Interviewer: The target is the Up-regulated in Daf-2 domain-containing protein from Pseudoalteromonas.

Target sequence: MSKGNLNVSITNLTGETIYDVSFLHNYKNDAYNEGRTATIEKGETIGVGEVTFWTESENDAANFWWVQFEHFETYYASQLGKFNCELTIDDKTSDGAVRIIVTLDEMTVTPPVSDPKSTKIKATKR

Starting binder sequence: EKKEKYKEFKKLLKKFLEIFVKLAPKKEKIVKIIMKILEESEDIEEFIFFLLSLFQSYFNENDDDSDDDDDEEVDELQELFVEMFYLAFQ

Computed backbone of the complex, before any changes:
Amino acid sequence: MSKGNLNVSITNLTGETIYDVSFLHNYKNDAYNEGRTATIEKGETIGVGEVTFWTESENDAANFWWVQFEHFETYYASQLGKFNCELTIDDKTSDGAVRIIVTLDEMTVTPPVSDPKSTKIKATKR
Amino acid sequence: EKKEKYKEFKKLLKKFLEIFVKLAPKKEKIVKIIMKILEESEDIEEFIFFLLSLFQSYFNENDDDSDDDDDEEVDELQELFVEMFYLAFQ
Repeated sequence: MSKGNLNVSITNLTGETIYDVSFLHNYKNDAYNEGRTATIEKGETIGVGEVTFWTESENDAANFWWVQFEHFETYYASQLGKFNCELTIDDKTSDGAVRIIVTLDEMTVTPPVSDPKSTKIKATKR
Repeated sequence: EKKEKYKEFKKLLKKFLEIFVKLAPKKEKIVKIIMKILEESEDIEEFIFFLLSLFQSYFNENDDDSDDDDDEEVDELQELFVEMFYLAFQ
């Protein structure tokens, strides 16, 4: 069991300023991490926090990611609890960061070494 | 202030769990246990972690990879989660 910690940033590719931006990450039932920022301007990347994870869960979905933001008074979010993008020992040792990229219809999680993975974002009723 | 925050969280959590049982009737027993624990607990941050586990359990047991017409209830659950998340981490 090998514990890792990585910084997380969000890049805004929605085409406009977004507000009330939140992300959530959890590693199974062992850890959860959250971060918030009030504003990300069009095209800007903002550091929003860090995530703790472990690298010993081979072949198991363990790292789950979620994002929410407001765009022109409508909230958009990925689907809570469903999307995973794994982090590995190579990510842990890289001294890099996880980059979350958002559009109005897609979140992409890009670990520093591992392959990126994407999921849908949709407007919510909030 | 902490009493009012807990009171609002408890109201939202009860509403969340009532809707969740509609989606996952097999989980009714564990939901009832959690409701009893909530009435005795004053630590609301622990329940955020539990709620995440419920979402993950639901999706793992239902191999659902479509955007089907039943997601109105899932959307409502997410809205309630966000309100509870905000309360817990103010």

Designer: Nothing here is measured in a lab; structures and outcomes alike are computed predictions.

Interviewer: In the first trial, does L52M make the binder's predicted binding better or worse?

Designer: Better, most likely. The starting design has no reliable pose, whereas M52, on the binder's third helix, settles against the target's L24, N26, F64, W65 and L80. Methionine is longer and more flexible than leucine, which may help it fit this largely hydrophobic patch. This becomes the best design so far.

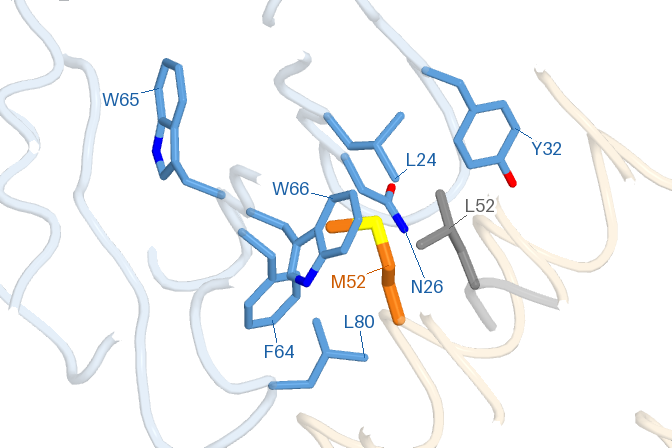
L52M among target L24, N26, F64, W65 and L80, with the old side chain gray, the new one orange and target residues blue. The close-ups each come from a single predicted structure, whose polar contacts are dashed; only those that persist from model to model count as bonds in the text.

Interviewer: Does F59H improve predicted affinity over that design?

Designer: No, it drops. F59, further along the same helix, rests on target G81 and K82, and with histidine the pose becomes uncertain. A smaller, more polar ring may cover that loop less well. F59 stays.

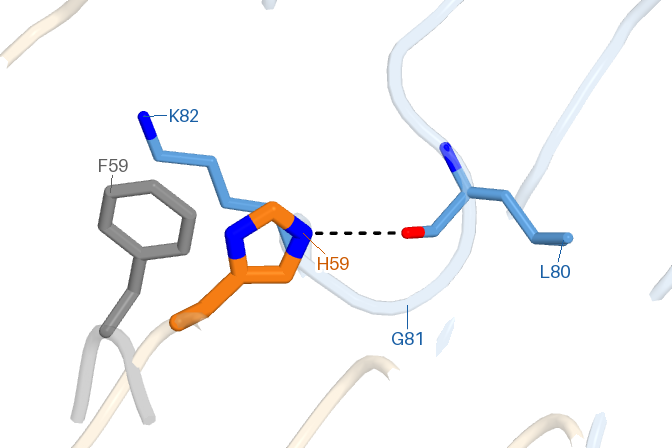
F59H beside target L80, G81 and K82.

Interviewer: How does F49P compare with the best design so far?

Designer: It probably matches it. F49, on the third helix, touches target L24, Y32 and N33, while proline reaches only Y32. Binder M52 also picks up Y32, and binder S53 loses its hydrogen bond to target N26. The full ring seems dispensable here, but the substitution is not kept.

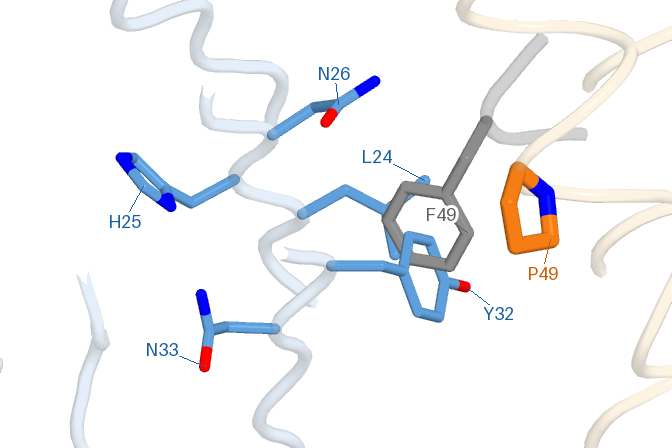
F49P near target L24, Y32 and N33.

Interviewer: Is binding better or worse with D75L and F81P together?

Designer: Much worse, most likely, with no dependable pose. On the binder's fourth helix, D75 forms a salt bridge with target K122, and F81 lies against target L24, W66 and L80. The pair removes both the charge and the ring, and proline can disrupt a helix, so either could be responsible. Neither is kept.

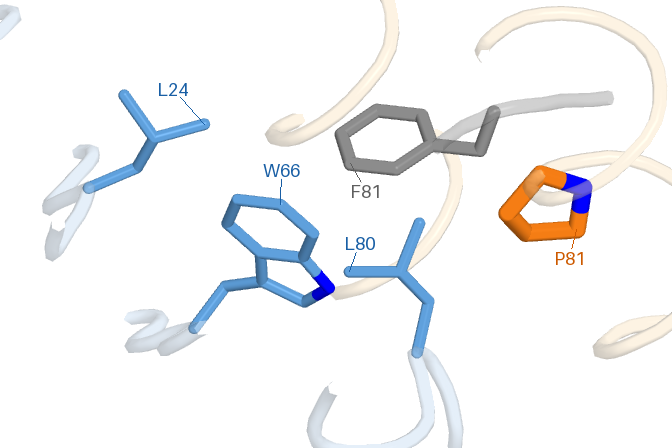
F81P, overlaid on the earlier design's pose, with target L24, W66 and L80.

Interviewer: Do F55H and Q56E raise affinity?

Designer: No, predicted affinity falls sharply, and the binder cannot be placed with confidence. On the third helix, F55 contacts target L80, and Q56 contacts target F64 and G81. Added polarity and charge may be costly against these nonpolar neighbors, though I can't separate the two effects. Both are dropped.

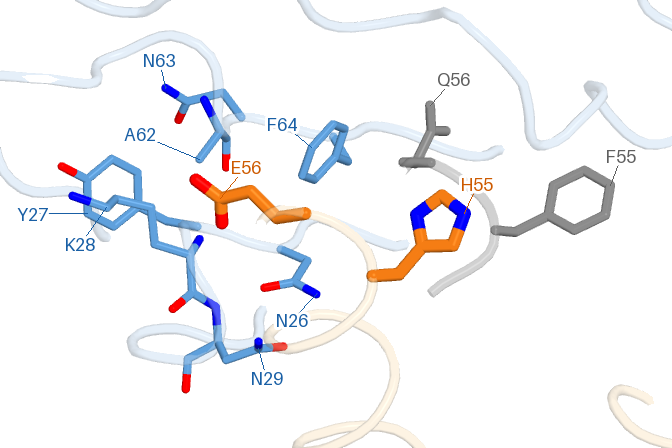
Q56E and F55H, overlaid on the earlier design's pose, near target N26, N29 and F64.

Interviewer: How does F81L alone compare?

Designer: It probably falls far short and is discarded. The pose is again uncertain, even though leucine is hydrophobic and suits a helix. That suggests target L24, W66 and L80 need the size or flat face of phenylalanine.

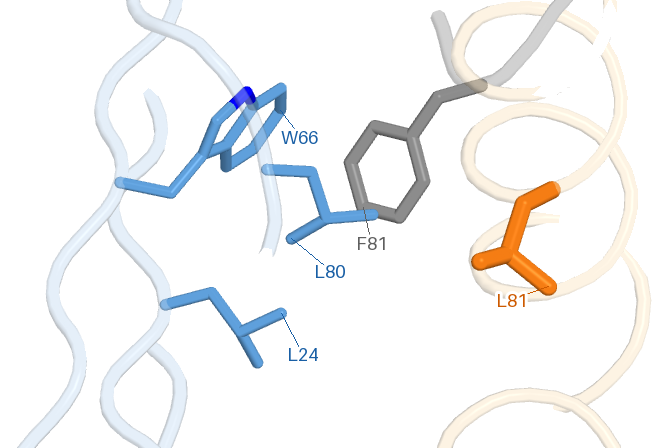
F81L with target L24, W66 and L80.

Interviewer: Better or worse with F59Y and F85H?

Designer: Better, most likely. Y59 keeps the old ring's contacts with target G81 and K82. On the fourth helix, H85 still meets target L24, W66 and Q68, but gives up S22. Binder S53 moves its hydrogen bond from target N26 to Y32. Both new rings are more polar, which may suit partly exposed sites, but the contacts don't show which helps. Both carry forward.

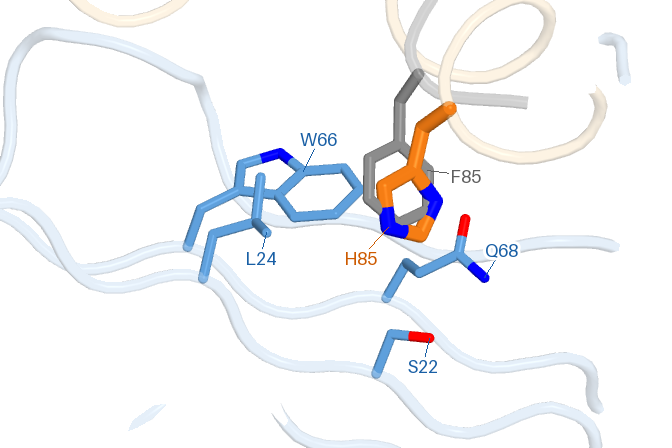
F85H with target S22, L24, W66 and Q68.

Interviewer: Do F81R and Q90E improve affinity?

Designer: No, it is predicted to drop steeply, leaving no trustworthy pose. Arginine brings a charge to the hydrophobic site of binder F81. At the binder's tip, Q90 hydrogen-bonds to target D20, which glutamate could repel. Losing F81 may be enough, given the leucine result, but this trial can't establish that. Neither is kept.

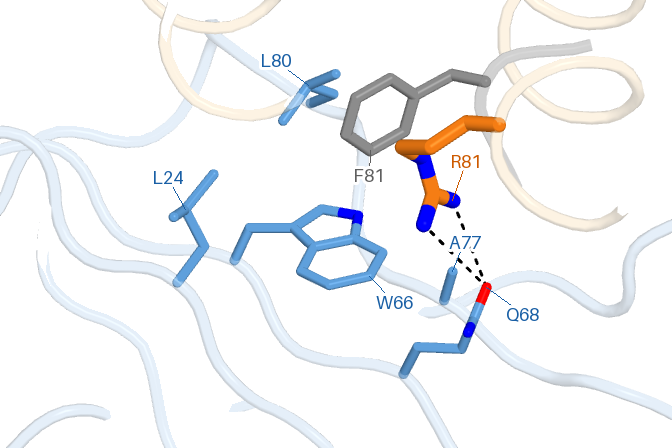
F81R near target L24, W66 and L80.

Interviewer: How does F55M measure up?

Designer: It probably outperforms the best design so far, and replaces it. Methionine leans on target L80 just as phenylalanine does, while binder H85 loses touch with target L24. The contacts don't explain the gain, though a flexible hydrophobic chain may fit more comfortably.

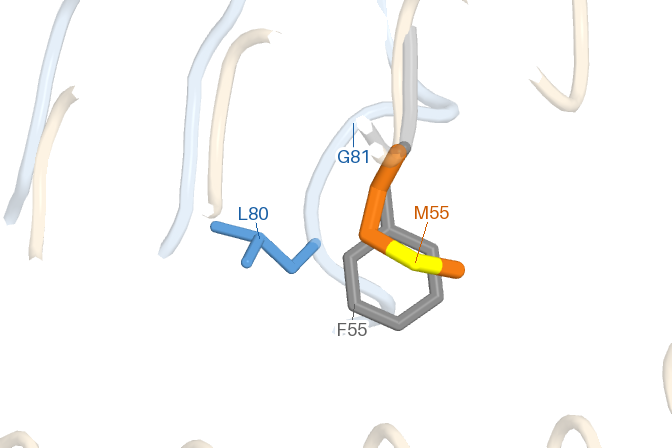
F55M beside target L80 and G81.

Interviewer: Is binding better or worse with Q78D and F89E?

Designer: Better, most likely. Both are on the fourth helix. D78 keeps glutamine's hydrogen bond to the backbone of target L80, but loses its packing against Q79 and L80. F89 lies against target E34 and R36, with a backbone hydrogen bond to R36. E89 instead makes a salt bridge with R36 and a hydrogen bond to S22, though it approaches the like charge of D20. Binder M52 trades target H25 for W65, and binder V82 leaves target T124. The new charge pair is a plausible reason, but neither substitution is tested alone. Both carry forward.

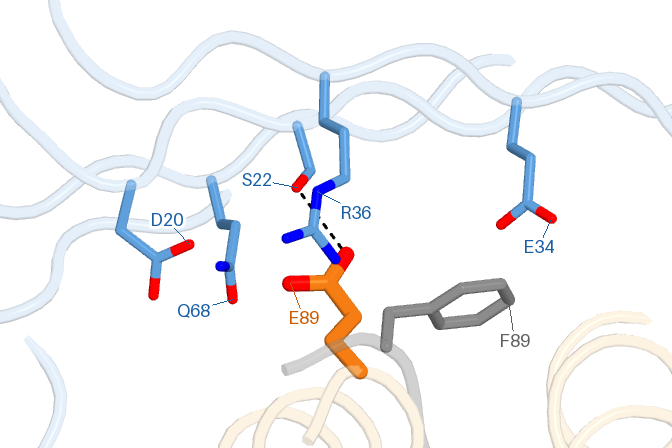
F89E among target D20, S22, E34 and R36.

Interviewer: Does E83H improve affinity?

Designer: No, predicted affinity is steady. E83, on the fourth helix, forms a salt bridge with target R126, whereas histidine makes no lasting contact. That bridge apparently contributes little, perhaps because the target's terminal residue is exposed and mobile. E83 stays.

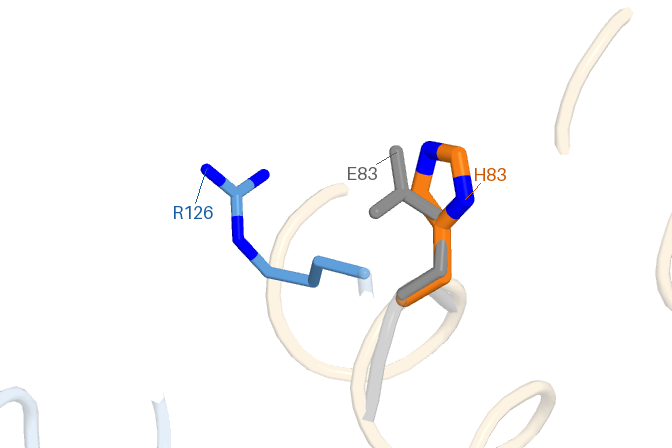
E83H near target R126.

Interviewer: How do Q56Y and Y59D compare with the best design so far?

Designer: They probably do far worse. Y56 still touches target F64 and G81, swapping glutamine's hydrogen bond to N26 for bonds to the backbone of W65 and G81. D59 keeps contact with target G81 and K82 and adds a bond to the K82 backbone. So extra hydrogen bonds don't guarantee a gain. Losing the ring at 59 or crowding 56 might outweigh them. Both are rejected.

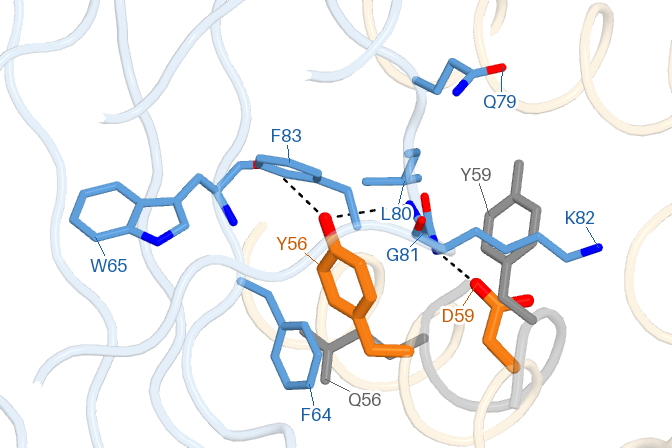
Q56Y and Y59D with target F64, W65, G81 and K82.

Interviewer: Better or worse with F81M and Y86K?

Designer: Much worse, most likely, and no clear pose emerges. Methionine removes the ring that meets target L24, W66 and L80. Y86, also on the fourth helix, rests against target R126, which could repel lysine. Either may contribute, and neither is kept.

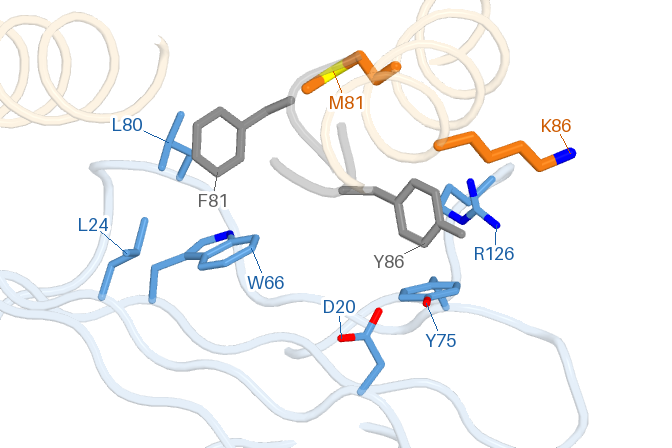
F81M and Y86K, overlaid on the earlier design's pose, with target L24, W66, L80 and R126.

Interviewer: Does S41T raise affinity?

Designer: No, it is expected to hold level. This position lies in a binder loop where neither residue makes steady contact with the target, so an extra methyl group presumably matters little. S41 stays.

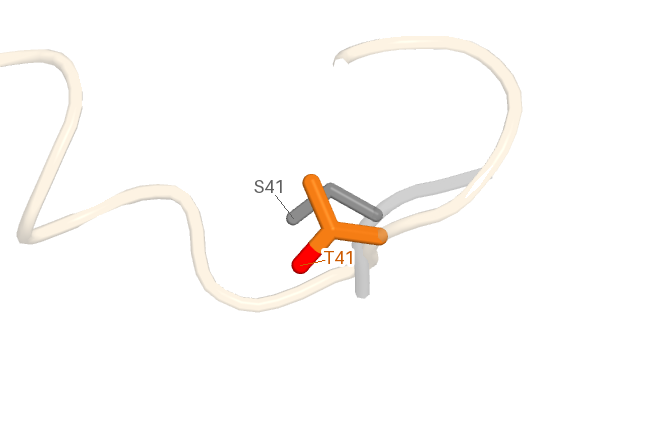
S41T, with no target residue close enough to be drawn.

Interviewer: How does Y59Q compare?

Designer: It probably underperforms by a wide margin. Glutamine keeps target K82 but loses G81. Binder S53 and E79 gain hydrogen bonds, to target N26 and the K125 backbone respectively, without rescuing the design. Glycine leaves its backbone exposed, and a broad ring may cover it better than a slender polar chain. Y59 stays.

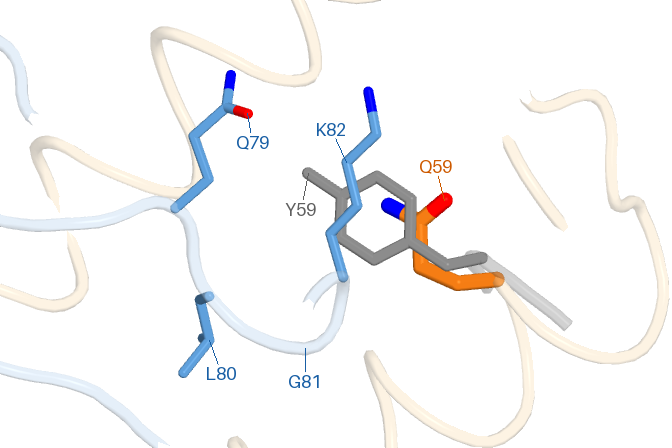
Y59Q beside target G81 and K82.

Interviewer: Better or worse with E83D?

Designer: Most likely neither. The shorter acid keeps the salt bridge to target R126, though not the packing, and binder Y86 gains contact with target Y75. As with histidine, position 83 looks tolerant. The substitution is not kept.

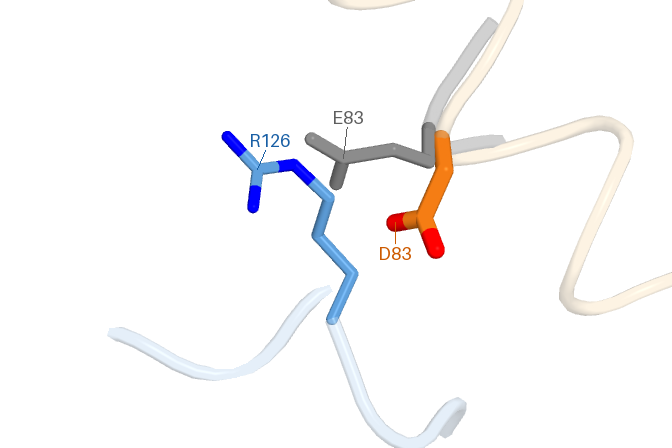
E83D near target R126.

Interviewer: Does Y59N improve affinity?

Designer: No, predicted affinity drops, though less than with glutamine. Asparagine touches target K82 and hydrogen-bonds to the G81 backbone. That bond may partly compensate, but apparently cannot replace a large ring lying across the loop. Y59 stays.

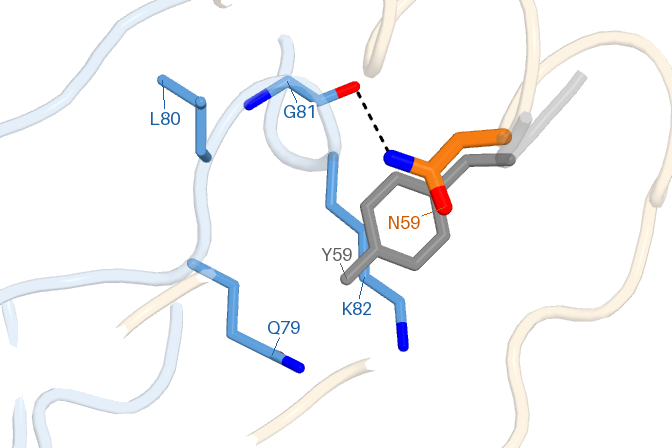
Y59N beside target G81 and K82.

Interviewer: How do S53D and Y86M compare with the best design so far?

Designer: They probably match it. S53, on the third helix, hydrogen-bonds to target N29 in that design, while D53 bonds to and lies against target Y32. M86 contacts target Y75 in place of R126, and binder H85 gains a hydrogen bond to target Q68. Both sites may be adaptable, or the effects may cancel. Neither carries forward.

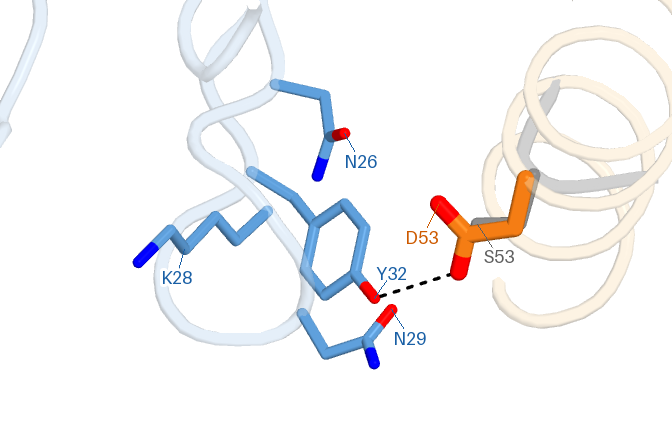
S53D near target N26, N29 and Y32.

Interviewer: Is binding better or worse with S53R and Q56F?

Designer: Much worse, most likely, with no convincing pose. Binder S53 and Q56 hydrogen-bond to target N29 and N26, respectively. Arginine is far bulkier than serine, and phenylalanine cannot make glutamine's bond. Crowding or lost bonds could explain the fall, and both are discarded.

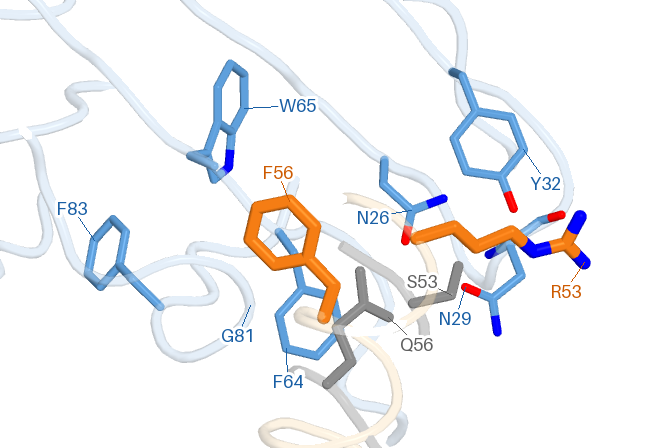
Q56F and S53R, overlaid on the earlier design's pose, near target N26, N29, Y32 and F64.

Interviewer: Which design is best overall?

Designer: The one carrying L52M, F55M, F59Y, Q78D, F85H and F89E. It is predicted to bind far better than the start, with a confidently modelled interface.

Final binder sequence: EKKEKYKEFKKLLKKFLEIFVKLAPKKEKIVKIIMKILEESEDIEEFIFFLMSLMQSYYNENDDDSDDDDDEEVDELDELFVEMHYLAEQ

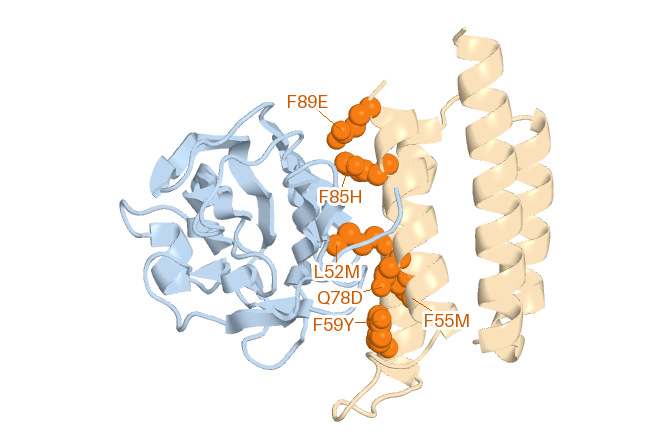
The whole final complex, with the target pale blue, the binder pale orange and side chains that differ from the start as orange spheres.

Interviewer: What does this target want from a binder?

Designer: The predictions favor two helices presenting a hydrophobic center to the target's L24, F64, W65, W66 and L80. That means flexible methionines at binder positions 52 and 55, and phenylalanine at 81, where even leucine fares badly. Position 59 favors tyrosine or phenylalanine over target G81 and K82. Glutamine looks safest at 56, although its replacements all come paired with other substitutions.

Around that center, the favored design places H85 against target W66 and bonds D78 to the target's L80 backbone. Its acids meet the target's basic residues: D68 with K82, D69 with K120, D75 with K122 and E89 with R36, though none of these pairs is tested alone. Binder positions 41, 49 and 83 appear tolerant.

The predictions argue against removing the ring at 81, putting smaller polar residues at 59, or adding bulk at 53 and 56 together. Above all, they disfavor trading well-fitted aromatic packing for an extra hydrogen bond.